The site examined here, on the YjbR protein from Actinomycetes, poses a mixed chemical problem: a small nonpolar patch on a helical surface lies among many glutamates. A binder must cover the patch without stripping water from carboxylates and leaving them unpaired. All effects on binding reported here, like the structures, are computed predictions rather than laboratory measurements.

Target sequence: MPNWDDVVELATRLPGVEISTSYRTPAAKVRGKTFLRLRTEAEGWLMLMCELEEKEAMLASGSPAFHTTAHYDGYGAILVDLAEIDEAELGELVEQAWRLKAPARLRKEIDG

Starting nanobody: QLQLVESGGGLVQAGGSLRLSCTASGSISNAGWFRQGPGKEREFVASIFGSLGRIYYADSVKGRFTISRDNAKNTLYLQMNSLKSEDTAVYYCAARRLGGPPNGFQHWGKGTRVTVSS

Folding the sequences together gives this model.
Amino acid sequence: MPNWDDVVELATRLPGVEISTSYRTPAAKVRGKTFLRLRTEAEGWLMLMCELEEKEAMLASGSPAFHTTAHYDGYGAILVDLAEIDEAELGELVEQAWRLKAPARLRKEIDG
Amino acid sequence: QLQLVESGGGLVQAGGSLRLSCTASGSISNAGWFRQGPGKEREFVASIFGSLGRIYYADSVKGRFTISRDNAKNTLYLQMNSLKSEDTAVYYCAARRLGGPPNGFQHWGKGTRVTVSS
Repeated sequence: MPNWDDVVELATRLPGVEISTSYRTPAAKVRGKTFLRLRTEAEGWLMLMCELEEKEAMLASGSPAFHTTAHYDGYGAILVDLAEIDEAELGELVEQAWRLKAPARLRKEIDG
Repeated sequence: QLQLVESGGGLVQAGGSLRLSCTASGSISNAGWFRQGPGKEREFVASIFGSLGRIYYADSVKGRFTISRDNAKNTLYLQMNSLKSEDTAVYYCAARRLGGPPNGFQHWGKGTRVTVSS
């Protein structure tokens, strides 16, 4: 089961990533923009930036890994239960979140 | 304006297969299939998102349906196997134009009807 250390490893492989804080919890940022955040132990789940349409598809898929709350309704972020997701899928979602915030020149470093 | 045209619908016996196609008049990015059965709300079926091409399926179709696309032909496909009577619906293709705003699927086809007889 992935944990925060696995999220950090996945995120820091991407260009320009800095581990920092957001709302007094651990976060990953690219050029100062947060693309994921570990919510408090009481709140649970990892917050990842995503497009609204993809969020809706994730929630409609019925996967136990994907959640939202009333606070996040209409907001481009998905909540991920790390206990319910494998590392390969998590890595893809981390990269997708990074791509939403990364400038074009950084995206080109991994596109090739 | 981007145009989407579905084809491949028809009448098929339960357990059978159909392949739906959706041809776009231009390049598309995020895309998906939705369906509306008689007297029901439109529901999500399958989609492809992002530059990584992440694919999602509704739980009710996992293992039976496969979404794919051919970017050179601007065409989205839905291979439907092991069809059940509850798959009877009008199937709609939906897409976002490549480079378009990230605020939903702005373009929808008129649909193709699939009827699964028992």

Numbering is sequential along each chain and follows no antibody scheme. Residues belong to the binder unless labelled as the target's. Each mutant is compared with its parent, the best design up to that point.

## Mutant 1: F49M+Y56F+P102S

Phe49 rests against target Glu53, Glu54 and Ala57. Tyr56 hydrogen-bonds to target Glu54 and covers target Ala57 and Met58, while Pro102 has no stable contact. In short, predicted binding is far worse. No reliable pose emerges, perhaps because both the Phe49 ring and the Tyr56 hydroxyl are gone.

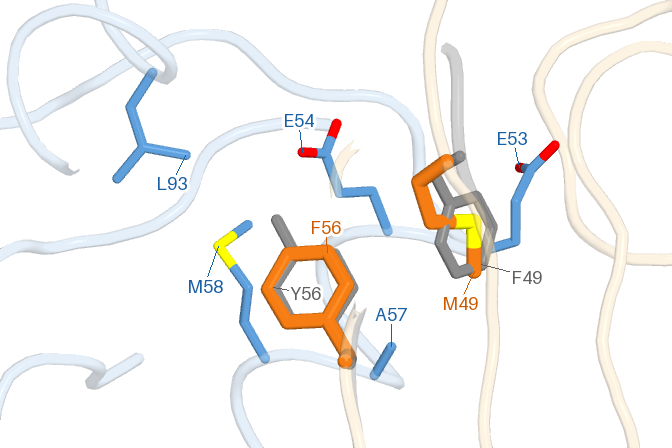
Y56F and F49M near target Glu53, Glu54, Ala57 and Met58, with old side chains gray, new ones orange and target residues blue. Dashes in these pictures mark polar contacts in a single prediction; the discussion ignores those that don't recur across predictions.

## Mutant 2: G50W+S51Y+Y56K

Gly50 and Ser51 graze target Gln96, and Tyr56 covers the nonpolar patch. The calculations indicate that these replacements strongly disfavor complex formation. The binder cannot be placed with confidence. The added rings may crowd the interface, and lysine probably covers the patch poorly.

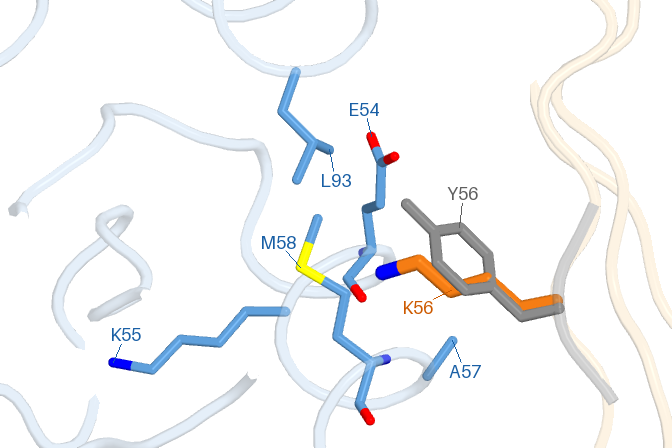
Y56K, overlaid on the parent's pose, near target Glu54, Ala57 and Met58.

## Mutant 3: N30F+R54K+G104L

Asn30 hydrogen-bonds to target Glu51, and the Gly104 backbone to target Glu53. Arg54 forms salt bridges with target Glu54, Glu89 and Glu92. Predicted affinity falls sharply. The pose is uncertain, but phenylalanine lacks a side-chain hydrogen-bond donor, and lysine may span neighboring carboxylates less well than arginine.

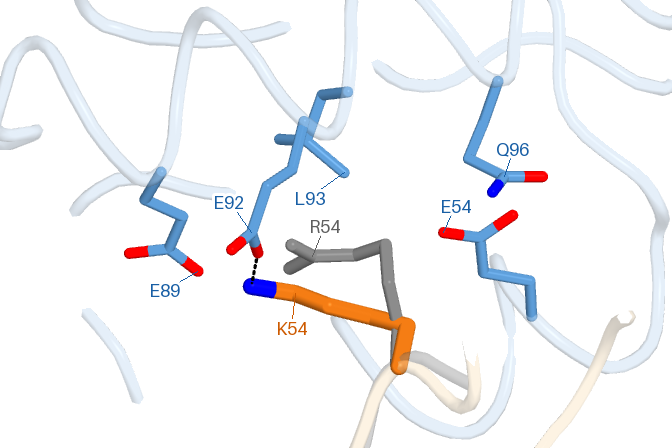
R54K near target Glu54, Glu89 and Glu92.

## Mutant 4: L52G+N103E+G104R

Leu52 lies against target Glu92, Glu95 and Gln96. Asn103 brushes target Glu53, to which the Gly104 backbone bonds. The outcome is a predicted gain in binding, and this mutant becomes the parent.

Arg104 forms a salt bridge with target Glu53 and leans on target Leu52. Glu103 bonds backbone to backbone with target Leu52 and contacts target Leu100, while Gly52 hardly reaches the target. Phe34 and Phe105 gain contacts with target Glu53, although Tyr56 loses its bond to target Glu54. Better pairing around target Glu53 plausibly explains the gain, but no replacement is tested alone.

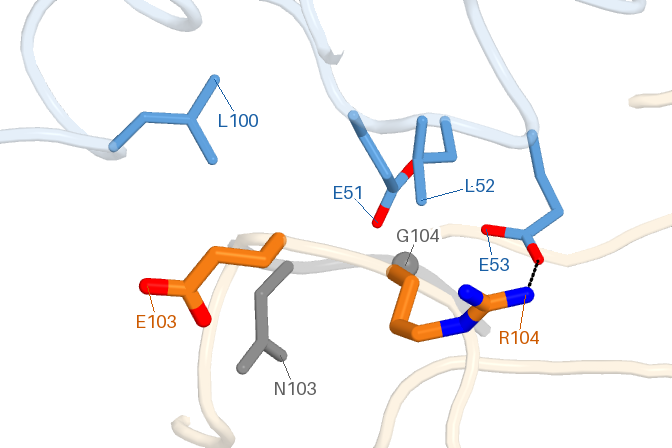
G104R and N103E near target Leu52, Glu53 and Leu100, with the earlier binder overlaid on the mutant's pose.

## Mutant 5: F49K+Y56L+E103I

Phe49 and Tyr56 both cover target Ala57, Tyr56 now bonds to target Glu89, and Glu103 holds the backbone of target Leu52. In brief, modelled binding is far worse. No dependable pose results, possibly because both rings over the patch are removed.

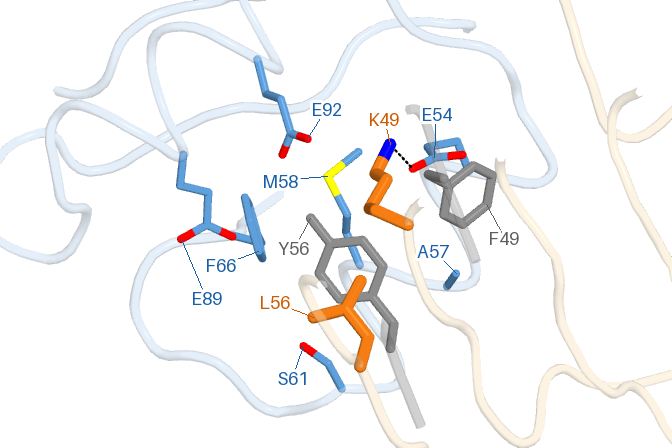
Y56L and F49K near target Glu54, Ala57, Met58 and Glu89.

## Mutant 6: S47G+R96N+P102S

Ser47 skims target Ala57, Arg96 forms a salt bridge with target Glu51, and Pro102 rests on target Leu100. The calculations indicate that this combination strongly favors complex formation, and it becomes the parent.

Asn96 and Asn30 now hydrogen-bond to target Glu53, Tyr56 regains its bond to target Glu54, and Arg54 meets target Gln96 while losing its salt bridge to target Glu92. Gly47 has no stable contact, and Ser102 only grazes the target. Well-placed neutral donors may outweigh the lost salt bridges, though the contributions of the replacements cannot be separated.

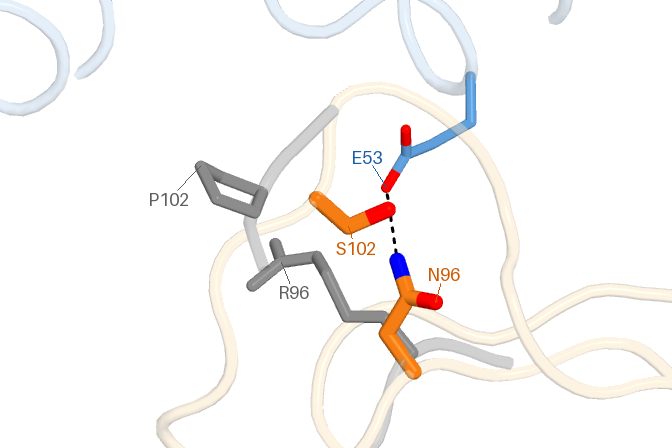
P102S and R96N near target Glu53, with the earlier binder overlaid on the mutant's pose.

## Mutant 7: N30K+R104F+F105K

Asn30 bonds to target Glu51 and Glu53, Arg104 leans on target Leu52, and Phe105 on target Glu53. Predicted affinity falls steeply. Lys30 forms salt bridges with those glutamates, but Phe104 and Lys105 largely disengage, and Tyr56 and Asn96 lose their bonds to target Glu54 and Glu53, respectively. The added charge pairs apparently cannot compensate.

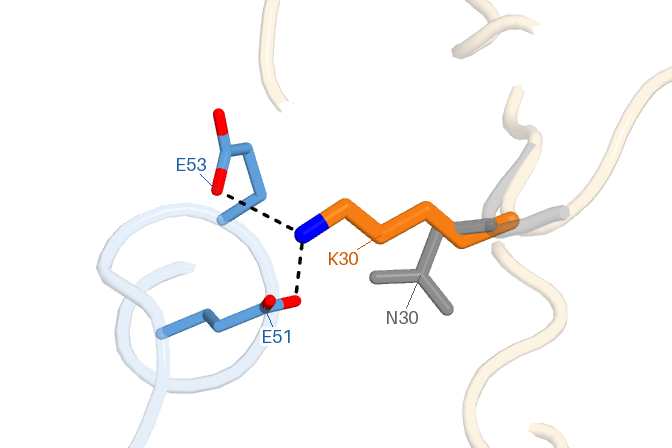
N30K near target Glu51 and Glu53.

## Mutant 8: Y56M+R104S+F105Y

Tyr56 bonds to target Glu54 and covers target Ala57, Met58 and Phe66, while Arg104 and Phe105 contact target Leu52 and Glu53. The outcome is a large predicted loss of binding. Met56 still covers the patch but leaves target Glu54, Ser104 bonds to target Glu56, and Tyr105 stays on target Glu53. Although Arg54 gains salt bridges, Asp59 and Lys62 lose their bonds to the backbone of target Ala60 and Ser61, suggesting that this edge loosens.

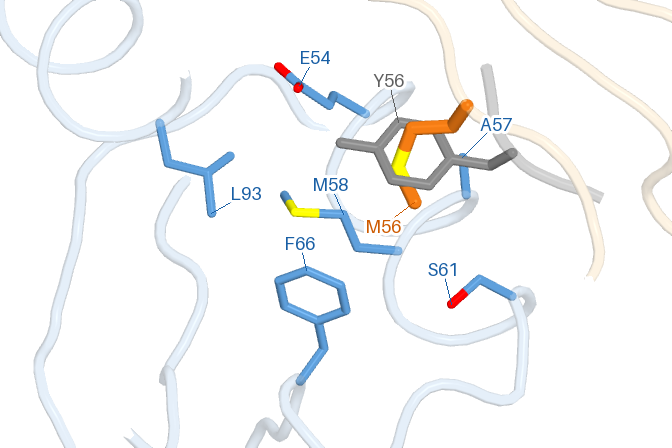
Y56M near target Glu54, Ala57, Met58 and Phe66.

## Mutant 9: F49Y+R54F+E103Y

Phe49 lies over target Glu54 and Ala57, Arg54 pairs with target Glu54, and Glu103 bonds to the backbone of target Glu53. Put simply, expected binding is far worse. The pose is unresolved, so lost charge pairing at position 54 is only a possible cause.

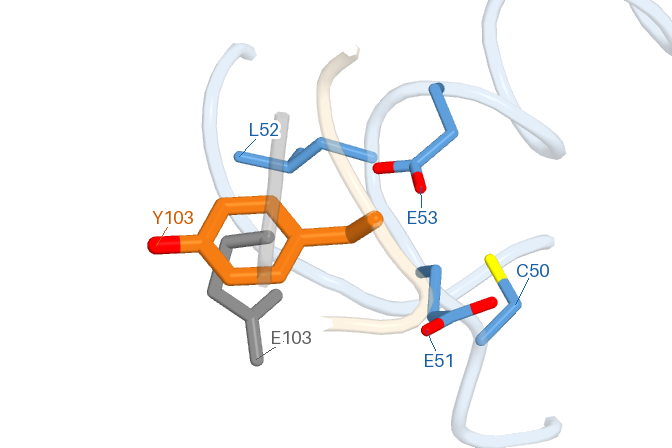
E103Y, overlaid on the parent's pose, near target Glu51, Leu52 and Glu53.

## Mutant 10: F49N+Y56S+R104N

Phe49 and Tyr56 cover target Ala57 and its neighbors, and Arg104 contacts target Leu52. The calculations indicate that complex formation is strongly disfavored. No credible pose appears, probably because short polar side chains bury little nonpolar surface.

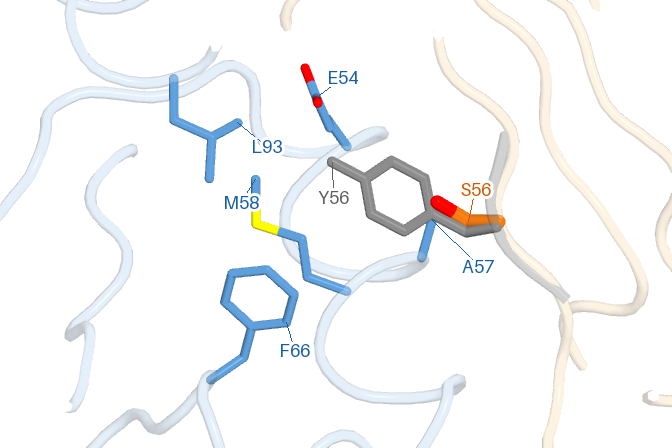
Y56S, overlaid on the parent's pose, near target Glu54, Ala57 and Met58.

## Mutant 11: R54Y+S102N+F105H

Arg54 pairs with target Glu54 and lies along target Glu92, Leu93 and Gln96. Ser102 grazes target Glu53, which Phe105 covers. Computed affinity falls sharply. Tyr54 bonds to target Glu89 instead, and Asn102 and His105 make no lasting contact. Asn30 and Tyr56 also lose their glutamate bonds, suggesting disruption across the interface.

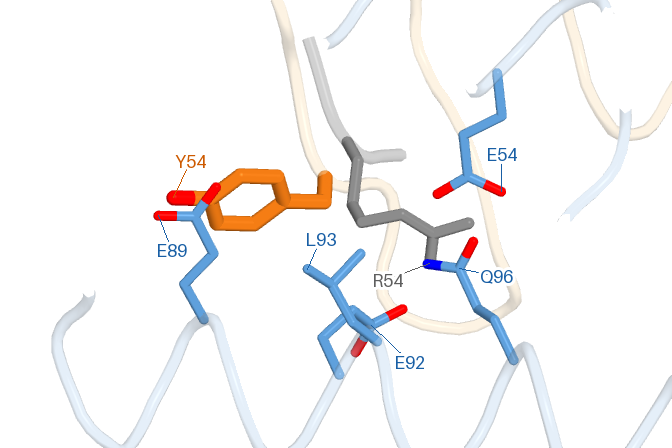
R54Y near target Glu54, Glu89 and Glu92.

## Mutant 12: R54K+Y56R+N96S

Arg54 and Tyr56 both engage target Glu54, and Asn96 bonds to target Glu53. The outcome is a large loss of modelled binding. Lys54 pairs with target Glu92, Arg56 pairs with target Glu54 and Glu89, and Ser96 keeps the bond to target Glu53, but Glu103 loses its backbone bond. These contacts do not readily explain so large a loss; burying charge on the patch may be costly.

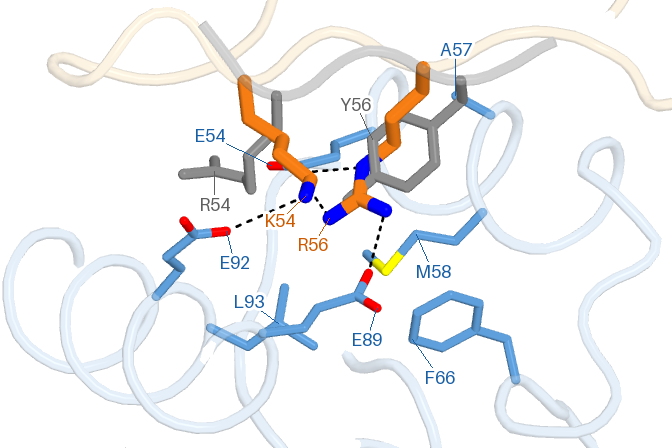
Y56R and R54K near target Glu54, Met58, Glu89 and Glu92.

## Mutant 13: R54Y+S102I+R104S

Arg54 pairs with target Glu54, Ser102 skims target Glu51 and Glu53, and Arg104 rests on target Leu52. In sum, predicted binding is far worse. The binder shifts, with Tyr54 bonding to target Glu89, Ile102 meeting target Arg99 and Leu100, and Ser104 scarcely touching. As in mutant 11, Tyr56 loses its bond to target Glu54, so Arg54 may help to organize that region.

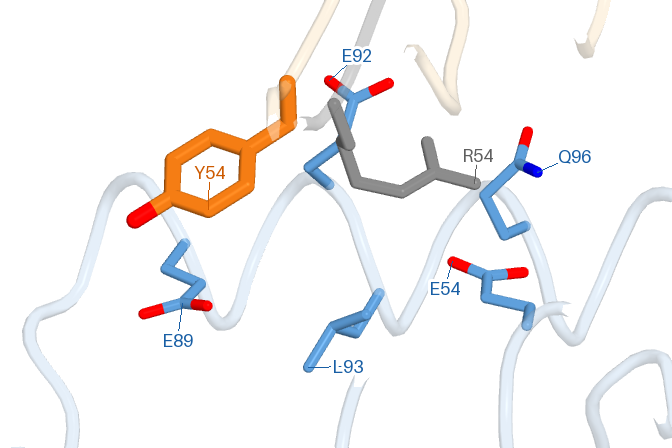
R54Y among target Glu54, Glu89, Glu92 and Leu93.

## Mutant 14: N30V+F49H+F105Q

Asn30 bonds to target Glu51 and Glu53, and both phenylalanines lie against target Glu53. The calculations indicate that these replacements strongly disfavor the complex. No firm pose is found. Valine cannot reproduce the amide's bonds, and the more polar histidine and glutamine may pack less well.

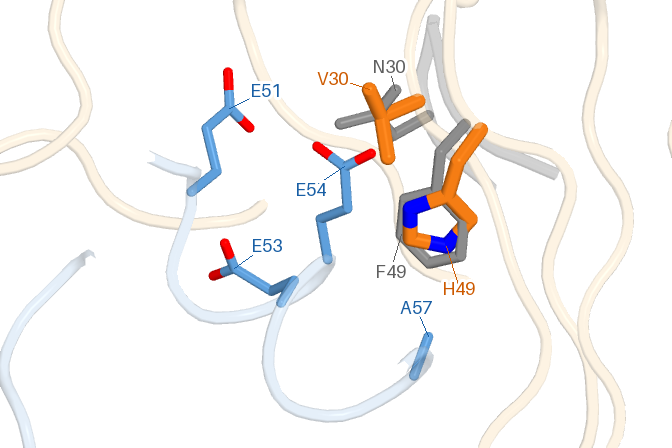
F49H and N30V near target Glu51, Glu53, Glu54 and Ala57.

## Mutant 15: F49H+Y56M+S102N

Phe49 and Tyr56 cover target Glu54 and Ala57, while Ser102 makes only glancing contact. Predicted affinity falls steeply, and the binder's placement is uncertain. Y56M and S102N each allow a pose in earlier mutants, which points tentatively to F49H or to the combination.

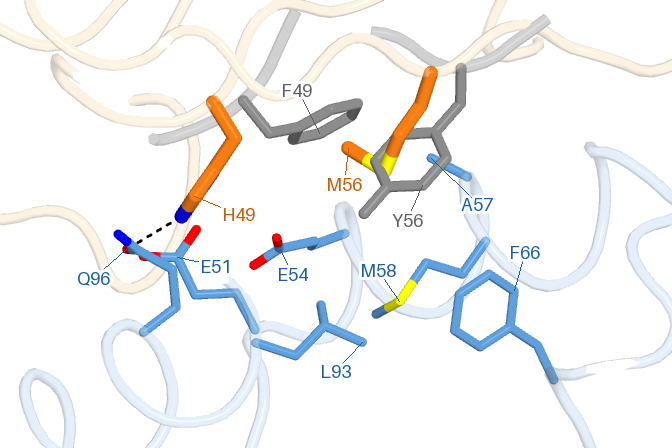
Y56M and F49H near target Glu54, Ala57 and Met58.

## Mutant 16: Y56W+E103S+F105L

Tyr56 bonds to target Glu54, while Glu103 and Phe105 hold target Glu53. The outcome is a large predicted loss of binding. Trp56 keeps the hydrogen bond and much of the packing, but Ser103 and Leu105 detach and Asn96 loses its bond. Release of target Glu53 seems the likelier cause.

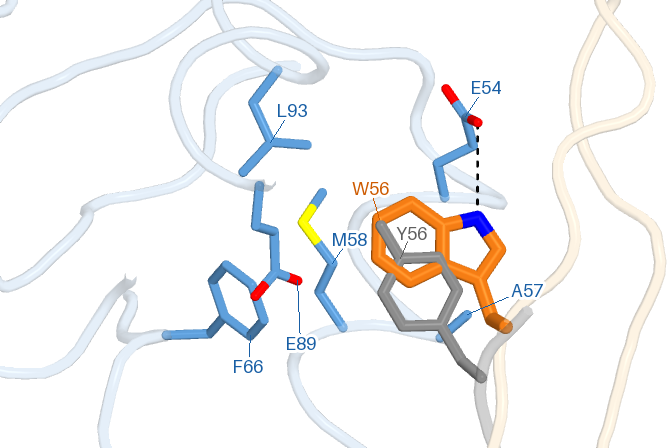
Y56W near target Glu54, Ala57, Met58 and Leu93.

## Mutant 17: N30G+F49Y+Y56N

Asn30 bonds to target Glu51 and Glu53, and Phe49 and Tyr56 sit over target Glu54 and Ala57. In short, computed binding is far worse. No trustworthy pose results, possibly because glycine removes the donor side chain and asparagine is too short to cover the patch.

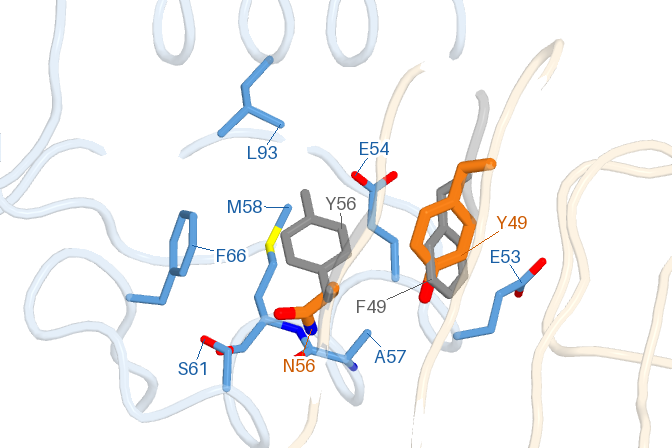
Y56N and F49Y, overlaid on the parent's pose, near target Glu54, Ala57 and Met58.

## Mutant 18: F49D+R54M+E103W

Phe49 and Arg54 both contact target Glu54, and Glu103 bonds to the backbone of target Glu53. The calculations indicate that complex formation is strongly disfavored. The pose is undetermined, but adding a carboxylate while removing a positive charge probably increases repulsion from this acidic surface.

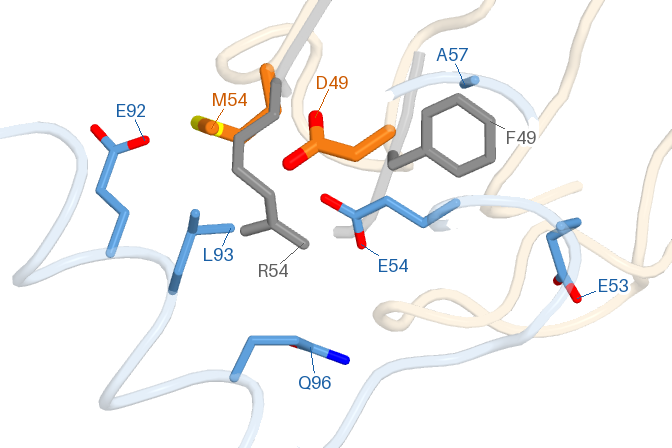
R54M and F49D, overlaid on the parent's pose, near target Glu53, Glu54 and Glu92.

## What the predictions favor

The best design overall is mutant 6, which carries L52G+N103E+G104R together with S47G+R96N+P102S. Its predicted binding is far better than that of the starting nanobody, and its interface is modelled with confidence.

Final sequence: QLQLVESGGGLVQAGGSLRLSCTASGSISNAGWFRQGPGKEREFVAGIFGSGGRIYYADSVKGRFTISRDNAKNTLYLQMNSLKSEDTAVYYCAANRLGGPSERFQHWGKGTRVTVSS

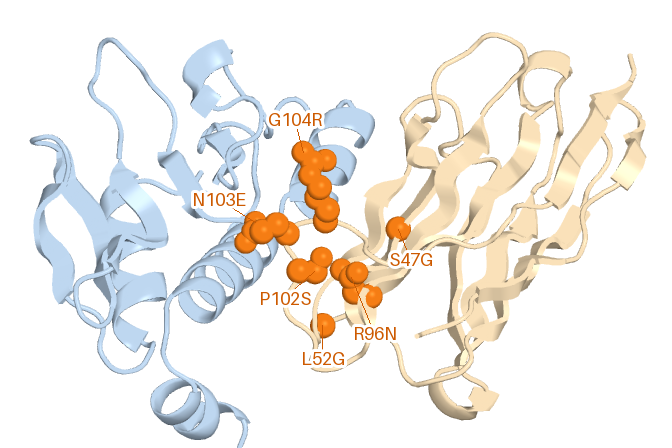
The whole final complex, with the target pale blue, the binder pale orange and side chains that differ from the start as orange spheres.

Because every mutant combines replacements, preferences at single positions remain inferences. Over the patch around target Ala57 and Met58, the predictions favor the aromatic rings of Phe49 and Tyr56, with the tyrosine hydroxyl and Arg54 pairing with target Glu54. Every mutant that replaces Phe49, even with tyrosine, lacks a reliable pose.

Around target Glu51, Leu52 and Glu53, they favor neutral amide donors at positions 30 and 96, a backbone bond from Glu103, and packing by the long Arg104 side chain and the Phe105 ring. Phe44, Asp59 and Lys62 hold the edge at target Ala60 and Ser61, while small residues are accommodated at positions 47, 52 and 102.

The predictions argue against small polar or charged side chains over the patch, against replacing Arg54, and against changes that pull the loop at positions 103 to 105 away from the target. Even on this acidic surface, extra salt bridges are not expected to repay the loss of close packing and well-placed hydrogen bonds.